User: The target is the pilin FimA, a P pilus assembly protein. What chemical problem does this site pose?

Target: MRQVTRQSALFFSVLLSVALPASATDNGNVHFQGQVVNTGCSVSAESQDQIVHMGQIRNNQFAATGDWAAPTAFQITLEDCDTSVSQRAGVLFSGESDAKDPQVFRAGYGAGAAQGVGVGIFDASGHLLIPDTAPPWYAPLQNGENVLRFMAKYRSTQEHVQAGTADAQVWFNVVYQ

Starting minibinder: MSYDFDSVINNPFISNGPGPVVLANRLRGRDGKYYLIVKYIDKDGVRVELYEFDTEEEQLEFARRKVREAMEALRQ

The two are predicted to dock like this:
């Protein structure tokens, strides 16, 4: 069964606004074509839908609130950068922050979720990137391909971490100087 | 269907084990509309939902609620 498209906004509809059962397009039938205006670079396709596989967390990896564990590197590749347009780039990461520690993203949803952990993201200079906050450091760019490197880590947000699933949904935008 | 986009909001999805994944892409089309693509990926395949909005505010409000509900449902 295909997914039915739902809207909270008005469709710009044509005449036949009868409630046709909309067959949702599935499995990437939507063709994406576009170019980000006013940027020095394009984000690579591999970076756009990235899954970062953190290792299993064990609650004995955290001795105190604020401890870090499970460091996992990931990167965002920028292509076709033009340094006559932009000379430096950073990344703004967005998403739901942890309820106890606003410096990390919420990790774990639903039944069986871990308790007392969040996801922190560090840039190549070692700065913790605060959710929904402009990056504190911008990497110098060169023409063509540039790789921006990051480290994701779990952080305890309470004294006794409860094991479980600790998935997080995070968005990003490239920010230029 | 072909979409032309002015801006791309991408995710890393963070995962600590095997299991289903949800990816949500927030986009703005050259038509001035806003879109949310939600992909559910599991061992059986990929299921895709597409949502359209007139304003960014409507897209953001829906995206936050939808992603939270989707993440919670994956772990039911």
């Amino acid at each position: 069964m295909r997914q039915v498209t739902r809207q909270s906004a008005l469709f710009f509809s044509v005449l036949l606004s009868v409630a046709l059962p909309a067959s949702a397009t599935d499995n990437g039938n939507v063709h994406f074509q576009g170019q980000v205006v006013n940027t020095g670079c394009s984000v690579s396709a591999e970076s756009q839908d990235q899954i970062v596989h953190m290792g299993q967390i064990r609650n004995n990896q955290f001795a105190a609130t604020g401890d870090w564990a499970a460091p996992t590197a990931f990167q965002i590749t920028l292509e076709d950068c033009d340094t006559s347009v932009s000379q430096r780039a950073g990344v703004l990461f967005s998403g739901e922050s942890d309820a106890k520690d606003p410096q990390v993203f919420r990790a774990g949803y639903g039944a069986g979720a871990a308790q007392g952990v969040g996801v922190g993201i560090f840039d190549a200079s070692g700065h913790l990137l605060i959710p929904d906050t402009a990056p504190p450091w911008y990497a110098p760019l060169q023409n063509g391909e540039n790789v921006l490197r990051f480290m994701a880590k779990y952080r305890s947000t309470q004294e006794h971490v409860q094991a479980g699933t600790a998935d997080a949904q995070v968005w990003f935008n490239v920010v230029y100087q | 269907m072909s979409y032309d986009f002015d801006s791309v909001i991408n995710n890393p999805f963070i995962s600590n084990g095997p299991g289903p994944v949800v990816l949500a892409n927030r986009l703005r089309g050259r038509d001035g509309k806003y879109y949310l693509i939600v992909k559910y990926i599991d061992k059986d395949g990929v299921r895709v939902e597409l949502y359209e909005f007139d304003t960014e505010e409507e897209q953001l409000e829906f995206a936050r609620r939808k992603v939270r509900e989707a993440m919670e449902a994956l772990r039911q």

Model: A binder must satisfy exposed backbone hydrogen-bonding groups while covering the greasy side chains between them. The starting design lays its first strand between target strands around V52 and V170, with its second strand and helix alongside. Every structure and effect here is computed, and none rests on a binding measurement. Swapped residues are the binder's, and the partners they touch are the target's.

User: The first step is A24V, in the second strand, where alanine's backbone hydrogen-bonds to target W171.

Model: Predicted affinity increases, making this the baseline. Valine keeps the bond and also rests against W171, probably adding nonpolar contact. Binder V22 gains a backbone hydrogen bond to target Q169.

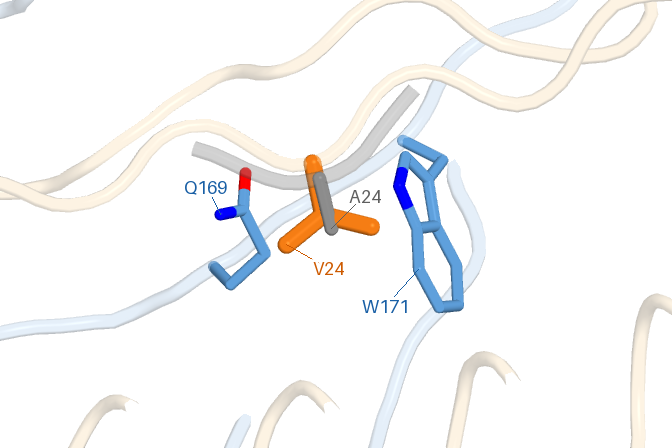
A24V beside target Q169 and W171, with the old side chain gray, the new one orange and target residues blue. Dashes in these pictures mark polar contacts in a single prediction; some don't hold up in repeat predictions, and the text doesn't count them.

User: What about L23V, E52D and R68D together? L23 touches target D49, and E52 has no steady partner. Helix residue R68 forms a salt bridge with E96, lies near R106 and touches Y109.

Model: The combination is predicted to be strongly deleterious, and no reliable binding pose emerges. Aspartate at 68 could repel target E96, but the three effects cannot be separated.

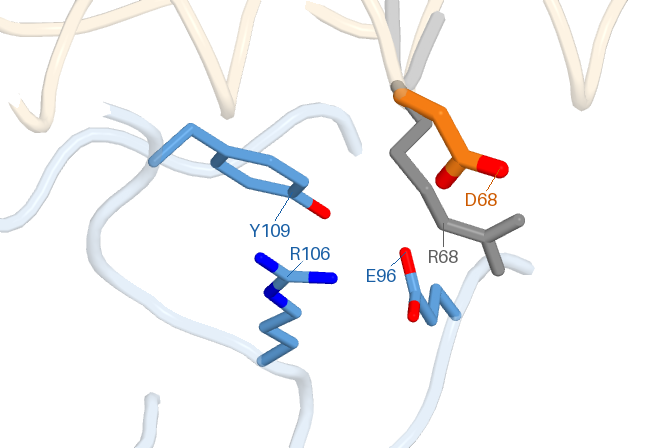
R68D, overlaid on the earlier pose, with target E96, R106 and Y109.

User: And P12L, V24A and K39R? First-strand P12 only grazes target Q50, Q169, V170 and F172. V24 rests on W171, and K39 pairs with D49.

Model: This set is superior by the score and becomes the baseline, with alanine back at 24. L12 nestles among target Q50, V52, F74, F93, V170 and F172 and forms a backbone hydrogen bond with V170. R39 keeps the salt bridge. Leucine plausibly fills the pocket and supplies the amide hydrogen that proline lacks, though no swap is tested alone.

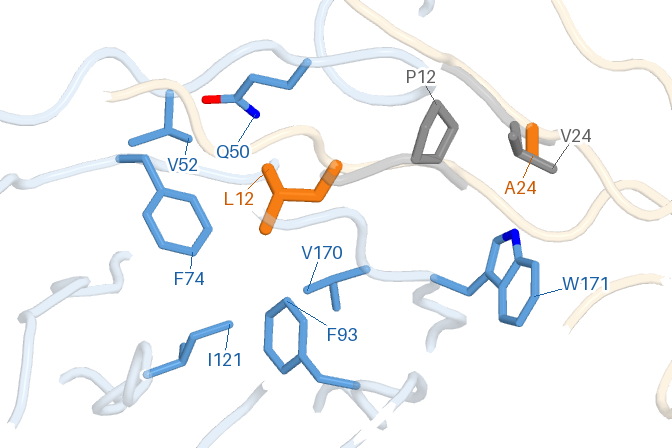
P12L and V24A with target Q50, V52, F74, F93, I121, V170 and W171.

User: N10 touches target Q48 and F172 and hydrogen-bonds to the F172 backbone. How does N10D fare?

Model: Predicted affinity decreases sharply, and the model cannot place the binder with confidence. Aspartate's side chain cannot donate a hydrogen bond, and its charge may be costly in this sheltered spot.

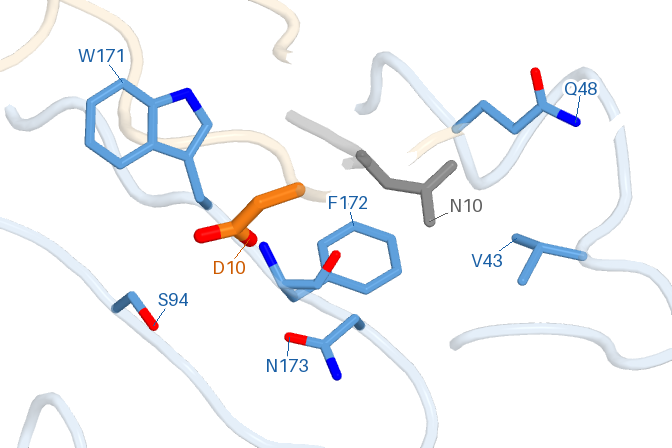
N10D, overlaid on the earlier pose, near target Q48, F172 and N173.

User: On the helix, R64 forms a salt bridge with target D132 and lies against W171. What does R64Q do?

Model: It is far inferior by the score, with no dependable pose. Glutamine is shorter and uncharged, so it probably gives up the ion pair and some cover for the tryptophan.

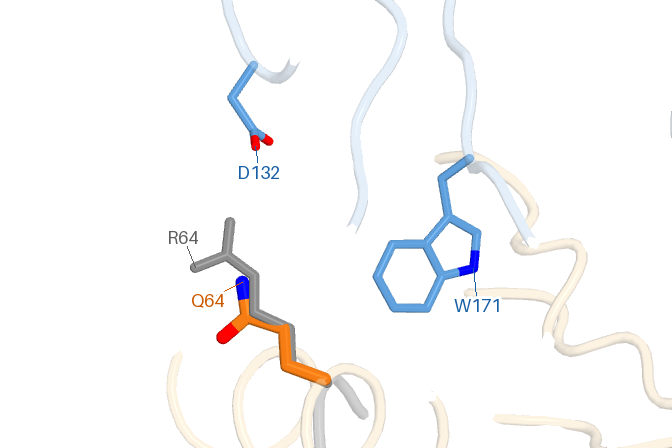
R64Q, overlaid on the earlier pose, with target D132 and W171.

User: Also on the helix, M71 touches target Y109, D167, A168 and Q169. What about M71R?

Model: The swap is predicted to be highly deleterious, and the binder's placement becomes uncertain. Despite the nearby target D167, this niche may be too enclosed for a bulky charged group.

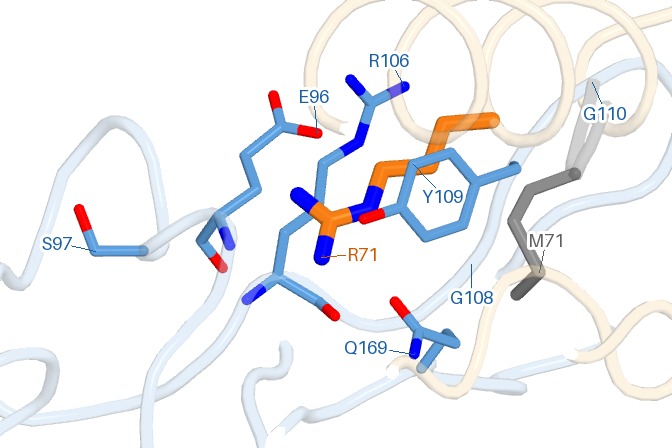
M71R, overlaid on the earlier pose, near target E96, R106, Y109 and Q169.

User: Next come L12V, R26Q and E52T. L12 fills the pocket by target F74 and F93, R26 lies on W171, and E52 lacks a steady partner.

Model: Predicted affinity decreases greatly. The binder shifts, and V12 now meets target V52, M54, V119 and A168, where binder I14 used to sit. Neither Q26 nor T52 holds a contact. The strand seems to slip out of register, perhaps because valine underfills the pocket, but any of the swaps could contribute.

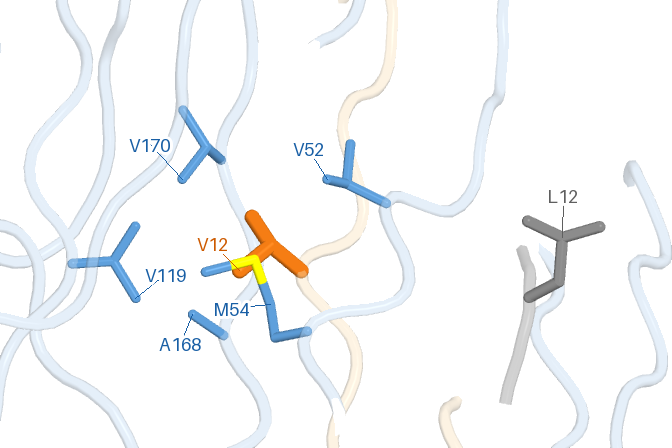
L12V, with the old binder overlaid on the new pose, near target V52, M54, V119 and A168.

User: Loop residue D6 makes a backbone hydrogen bond with target V37. How does D6L compare?

Model: It is predicted to be neutral, so the baseline stays. Leucine only brushes target Q35 and V36, while binder Y3 and F5 pick up contacts. This loop seems able to rearrange at little cost.

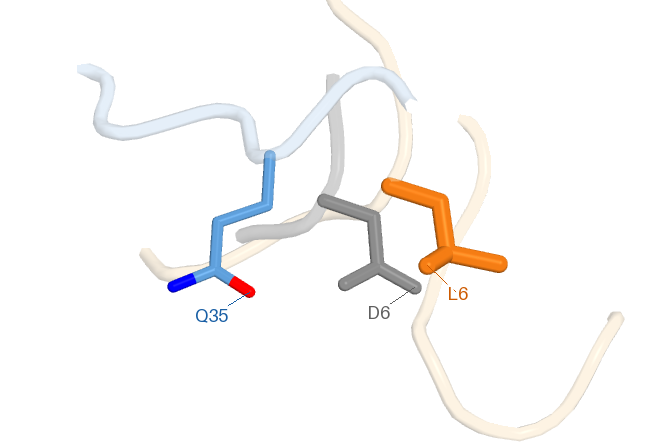
D6L beside target Q35.

User: F13 pairs its backbone with target Q50 and V52 and touches I51 and D167. What happens with F13R?

Model: The variant is much inferior by the score. Arginine keeps the backbone bonds and the I51 contact but does not engage D167, and binder V21 and L23 lose their hold on I51 and D49. The ring may help seat the neighboring strand.

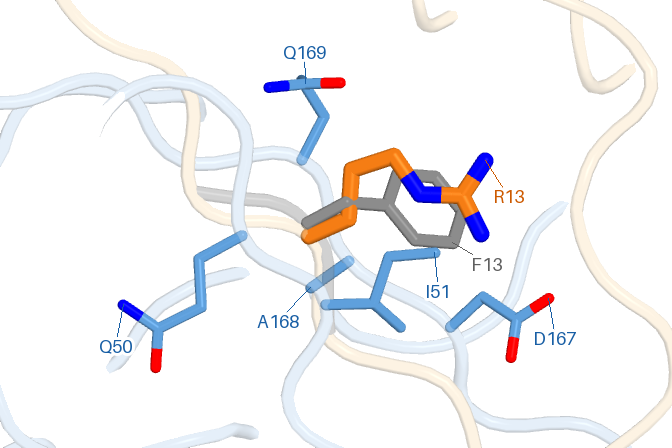
F13R with target Q50, I51, D167, A168 and Q169.

User: And F13L, replacing that same ring between target I51 and D167?

Model: Here too, predicted affinity decreases steeply. Leucine retains the backbone bonds and I51, but the pose moves and binder V21, L23 and N25 lose their contacts. Both results suggest a need for phenylalanine's broad, flat shape, beyond greasiness alone.

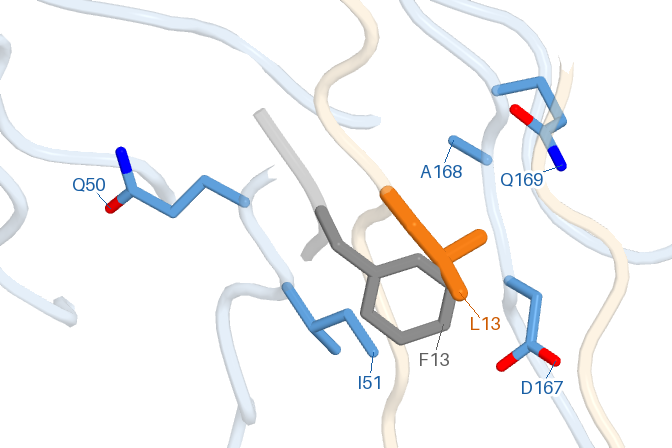
F13L with target Q50, I51, D167, A168 and Q169.

User: S15 makes backbone hydrogen bonds with target V52 and M54. What about S15E?

Model: It is predicted to be strongly deleterious. Glutamate keeps those bonds, touches target I51 and H53, and hydrogen-bonds to H53, so its own contacts don't explain the loss. Repulsion from nearby target D167 is one possibility.

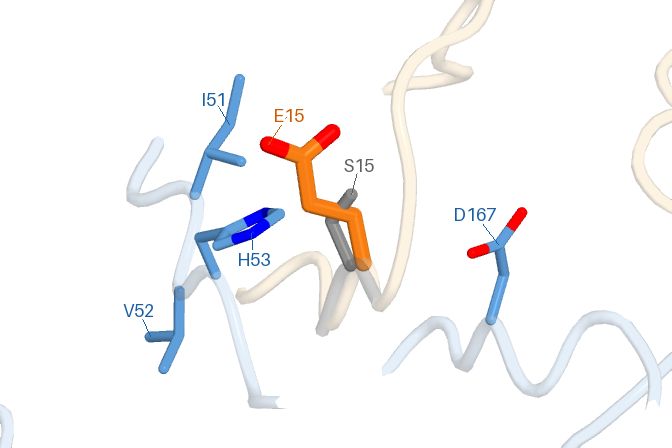
S15E with target I51, V52, H53 and D167.

User: N11 pairs its backbone with target Q48 and Q50, and touches and hydrogen-bonds to Q169. How does N11W do?

Model: It is inferior by the score. Tryptophan lies against target Q169 and W171, but the hydrogen bonds to Q50 and Q169 disappear. Its bulk may disturb the strand pairing.

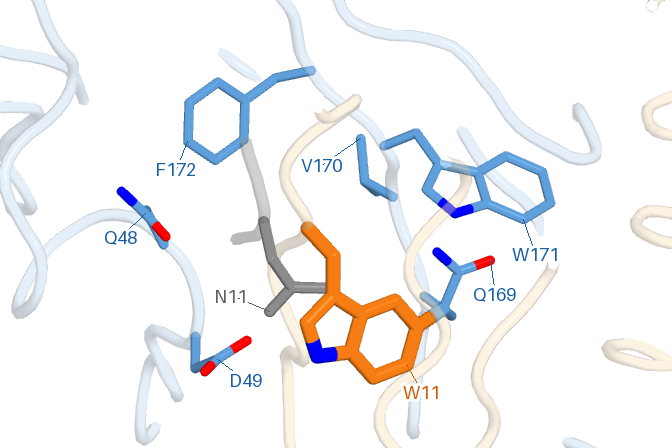
N11W near target Q48, D49, Q169 and W171.

User: What does M71I do, where methionine spans target Y109 and D167 through Q169?

Model: Predicted affinity decreases by a wide margin. Isoleucine touches only Y109. Being shorter and branched, it probably cannot reach across to the target strand.

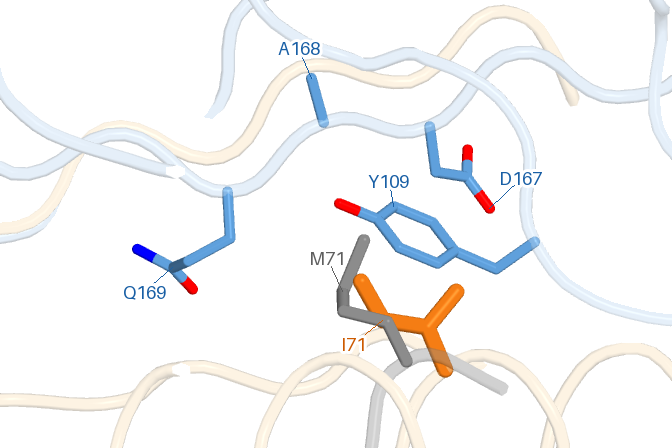
M71I with target Y109, D167, A168 and Q169.

User: And N11S, replacing the asparagine that bonds with target Q48, Q50 and Q169?

Model: This swap is predicted to be beneficial and joins the baseline. Serine makes only light contact with target Q48 through Q50 and Q169 through F172, so the contacts don't account for the gain. Taken with N11W, it suggests a tight space that suits a small residue.

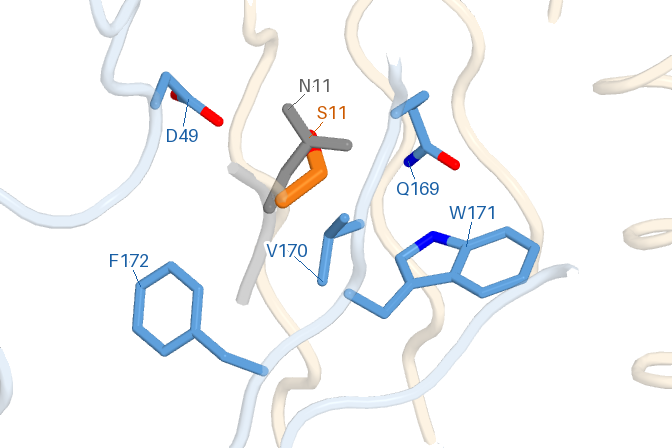
N11S, with the old binder overlaid on the new pose, near target D49, Q169 and W171.

User: Helix residue E72 leans on target Y109. What about E72K?

Model: Predicted affinity is essentially unchanged, and the baseline stands. Lysine leans on Y109 too, so the contact probably depends on the side chain's carbon stem more than its charge.

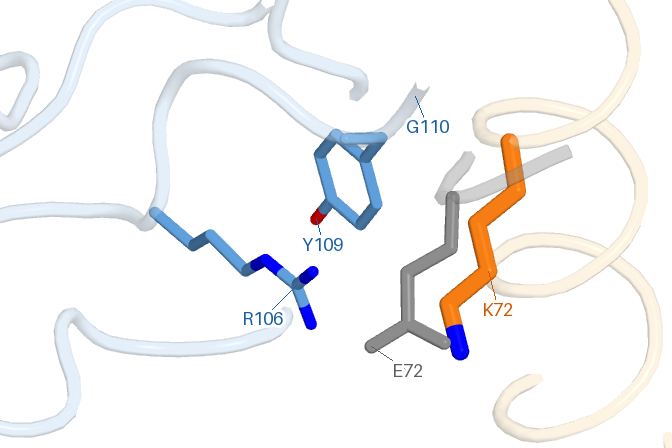
E72K with target R106, Y109 and G110.

User: How does M71Y fare in methionine's niche among target Y109, D167, A168 and Q169?

Model: It is far inferior by the score. Tyrosine touches Y109 and hydrogen-bonds to D167, but the pose shifts and binder I9 leaves target W171 and N173. All three replacements are consistent with a niche that prefers a slender, flexible, nonpolar chain.

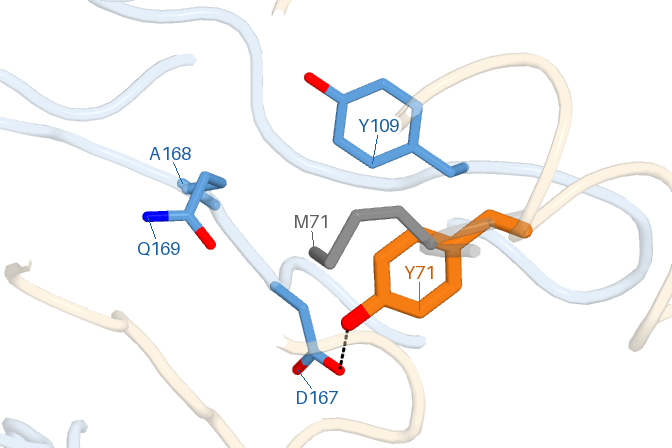
M71Y with target Y109, D167, A168 and Q169.

User: In the baseline, A24 touches target W171 and bonds to it through the backbone. What does A24L do?

Model: It is predicted to be severely deleterious, leaving no trustworthy pose. Valine helped in an earlier background, so there may be room for a compact side chain but not for leucine's longer reach.

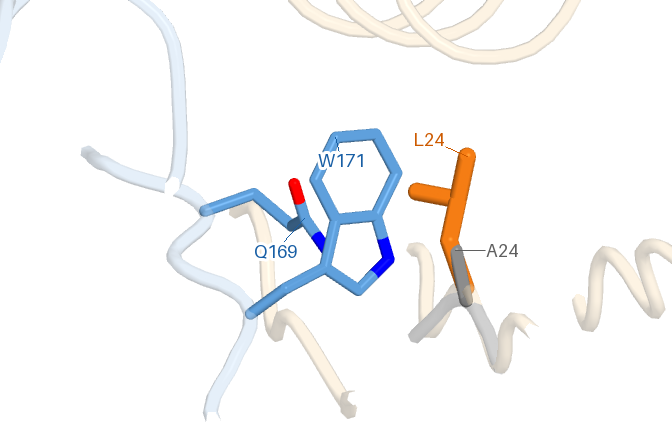
A24L, overlaid on the earlier pose, with target Q169 and W171.

User: I14 sits against target V52, M54 and V119, and its backbone pairs with A168. What about I14V?

Model: The swap is predicted to be neutral and is not kept. Valine loses V52 but retains M54, V119 and the backbone bond, so this pocket seems to tolerate one carbon fewer.

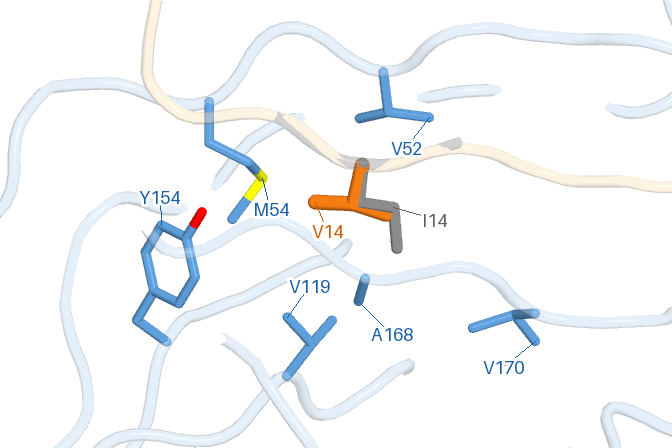
I14V with target V52, M54, V119, Y154, A168 and V170.

User: Which design comes out best overall?

Model: The one carrying N11S, P12L and K39R. Its predicted affinity is far above that of the start, and its interface is modelled with confidence.

Final design: MSYDFDSVINSLFISNGPGPVVLANRLRGRDGKYYLIVRYIDKDGVRVELYEFDTEEEQLEFARRKVREAMEALRQ

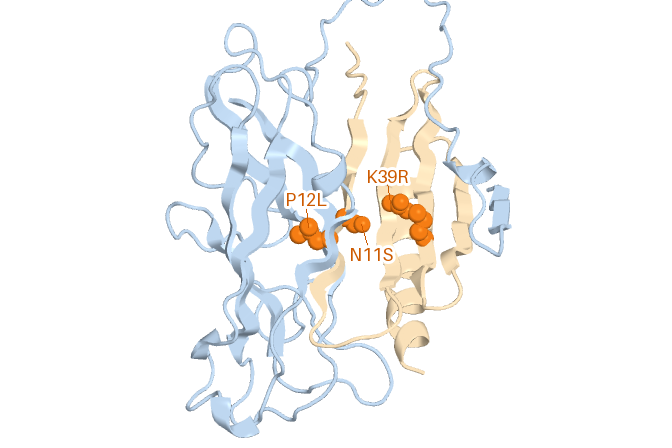
The final complex, with the target pale blue, the binder pale orange and side chains that differ from the start as orange spheres.

User: So what does this target want from a binder?

Model: The predictions favor a strand, binder residues 9 to 15, paired by its backbone with target strands on both sides. They favor asparagine at 10, a small residue at 11, phenylalanine at 13, isoleucine or valine at 14 and serine at 15. Leucine at 12 fills the aromatic pocket, though its support comes only from combined swaps.

Around that strand, they favor alanine or valine at 24 against target W171, arginine at 64 for target D132, and methionine at 71 beside target Y109. The best design also pairs R39 with target D49 and R68 with target E96, neither tested alone. Positions 6 and 72 appear tolerant.

The predictions argue against acidic residues at 10 and 15, bulk at 11 and 24, losing the ring at 13 or the arginine at 64, and charged, branched or aromatic replacements at 71.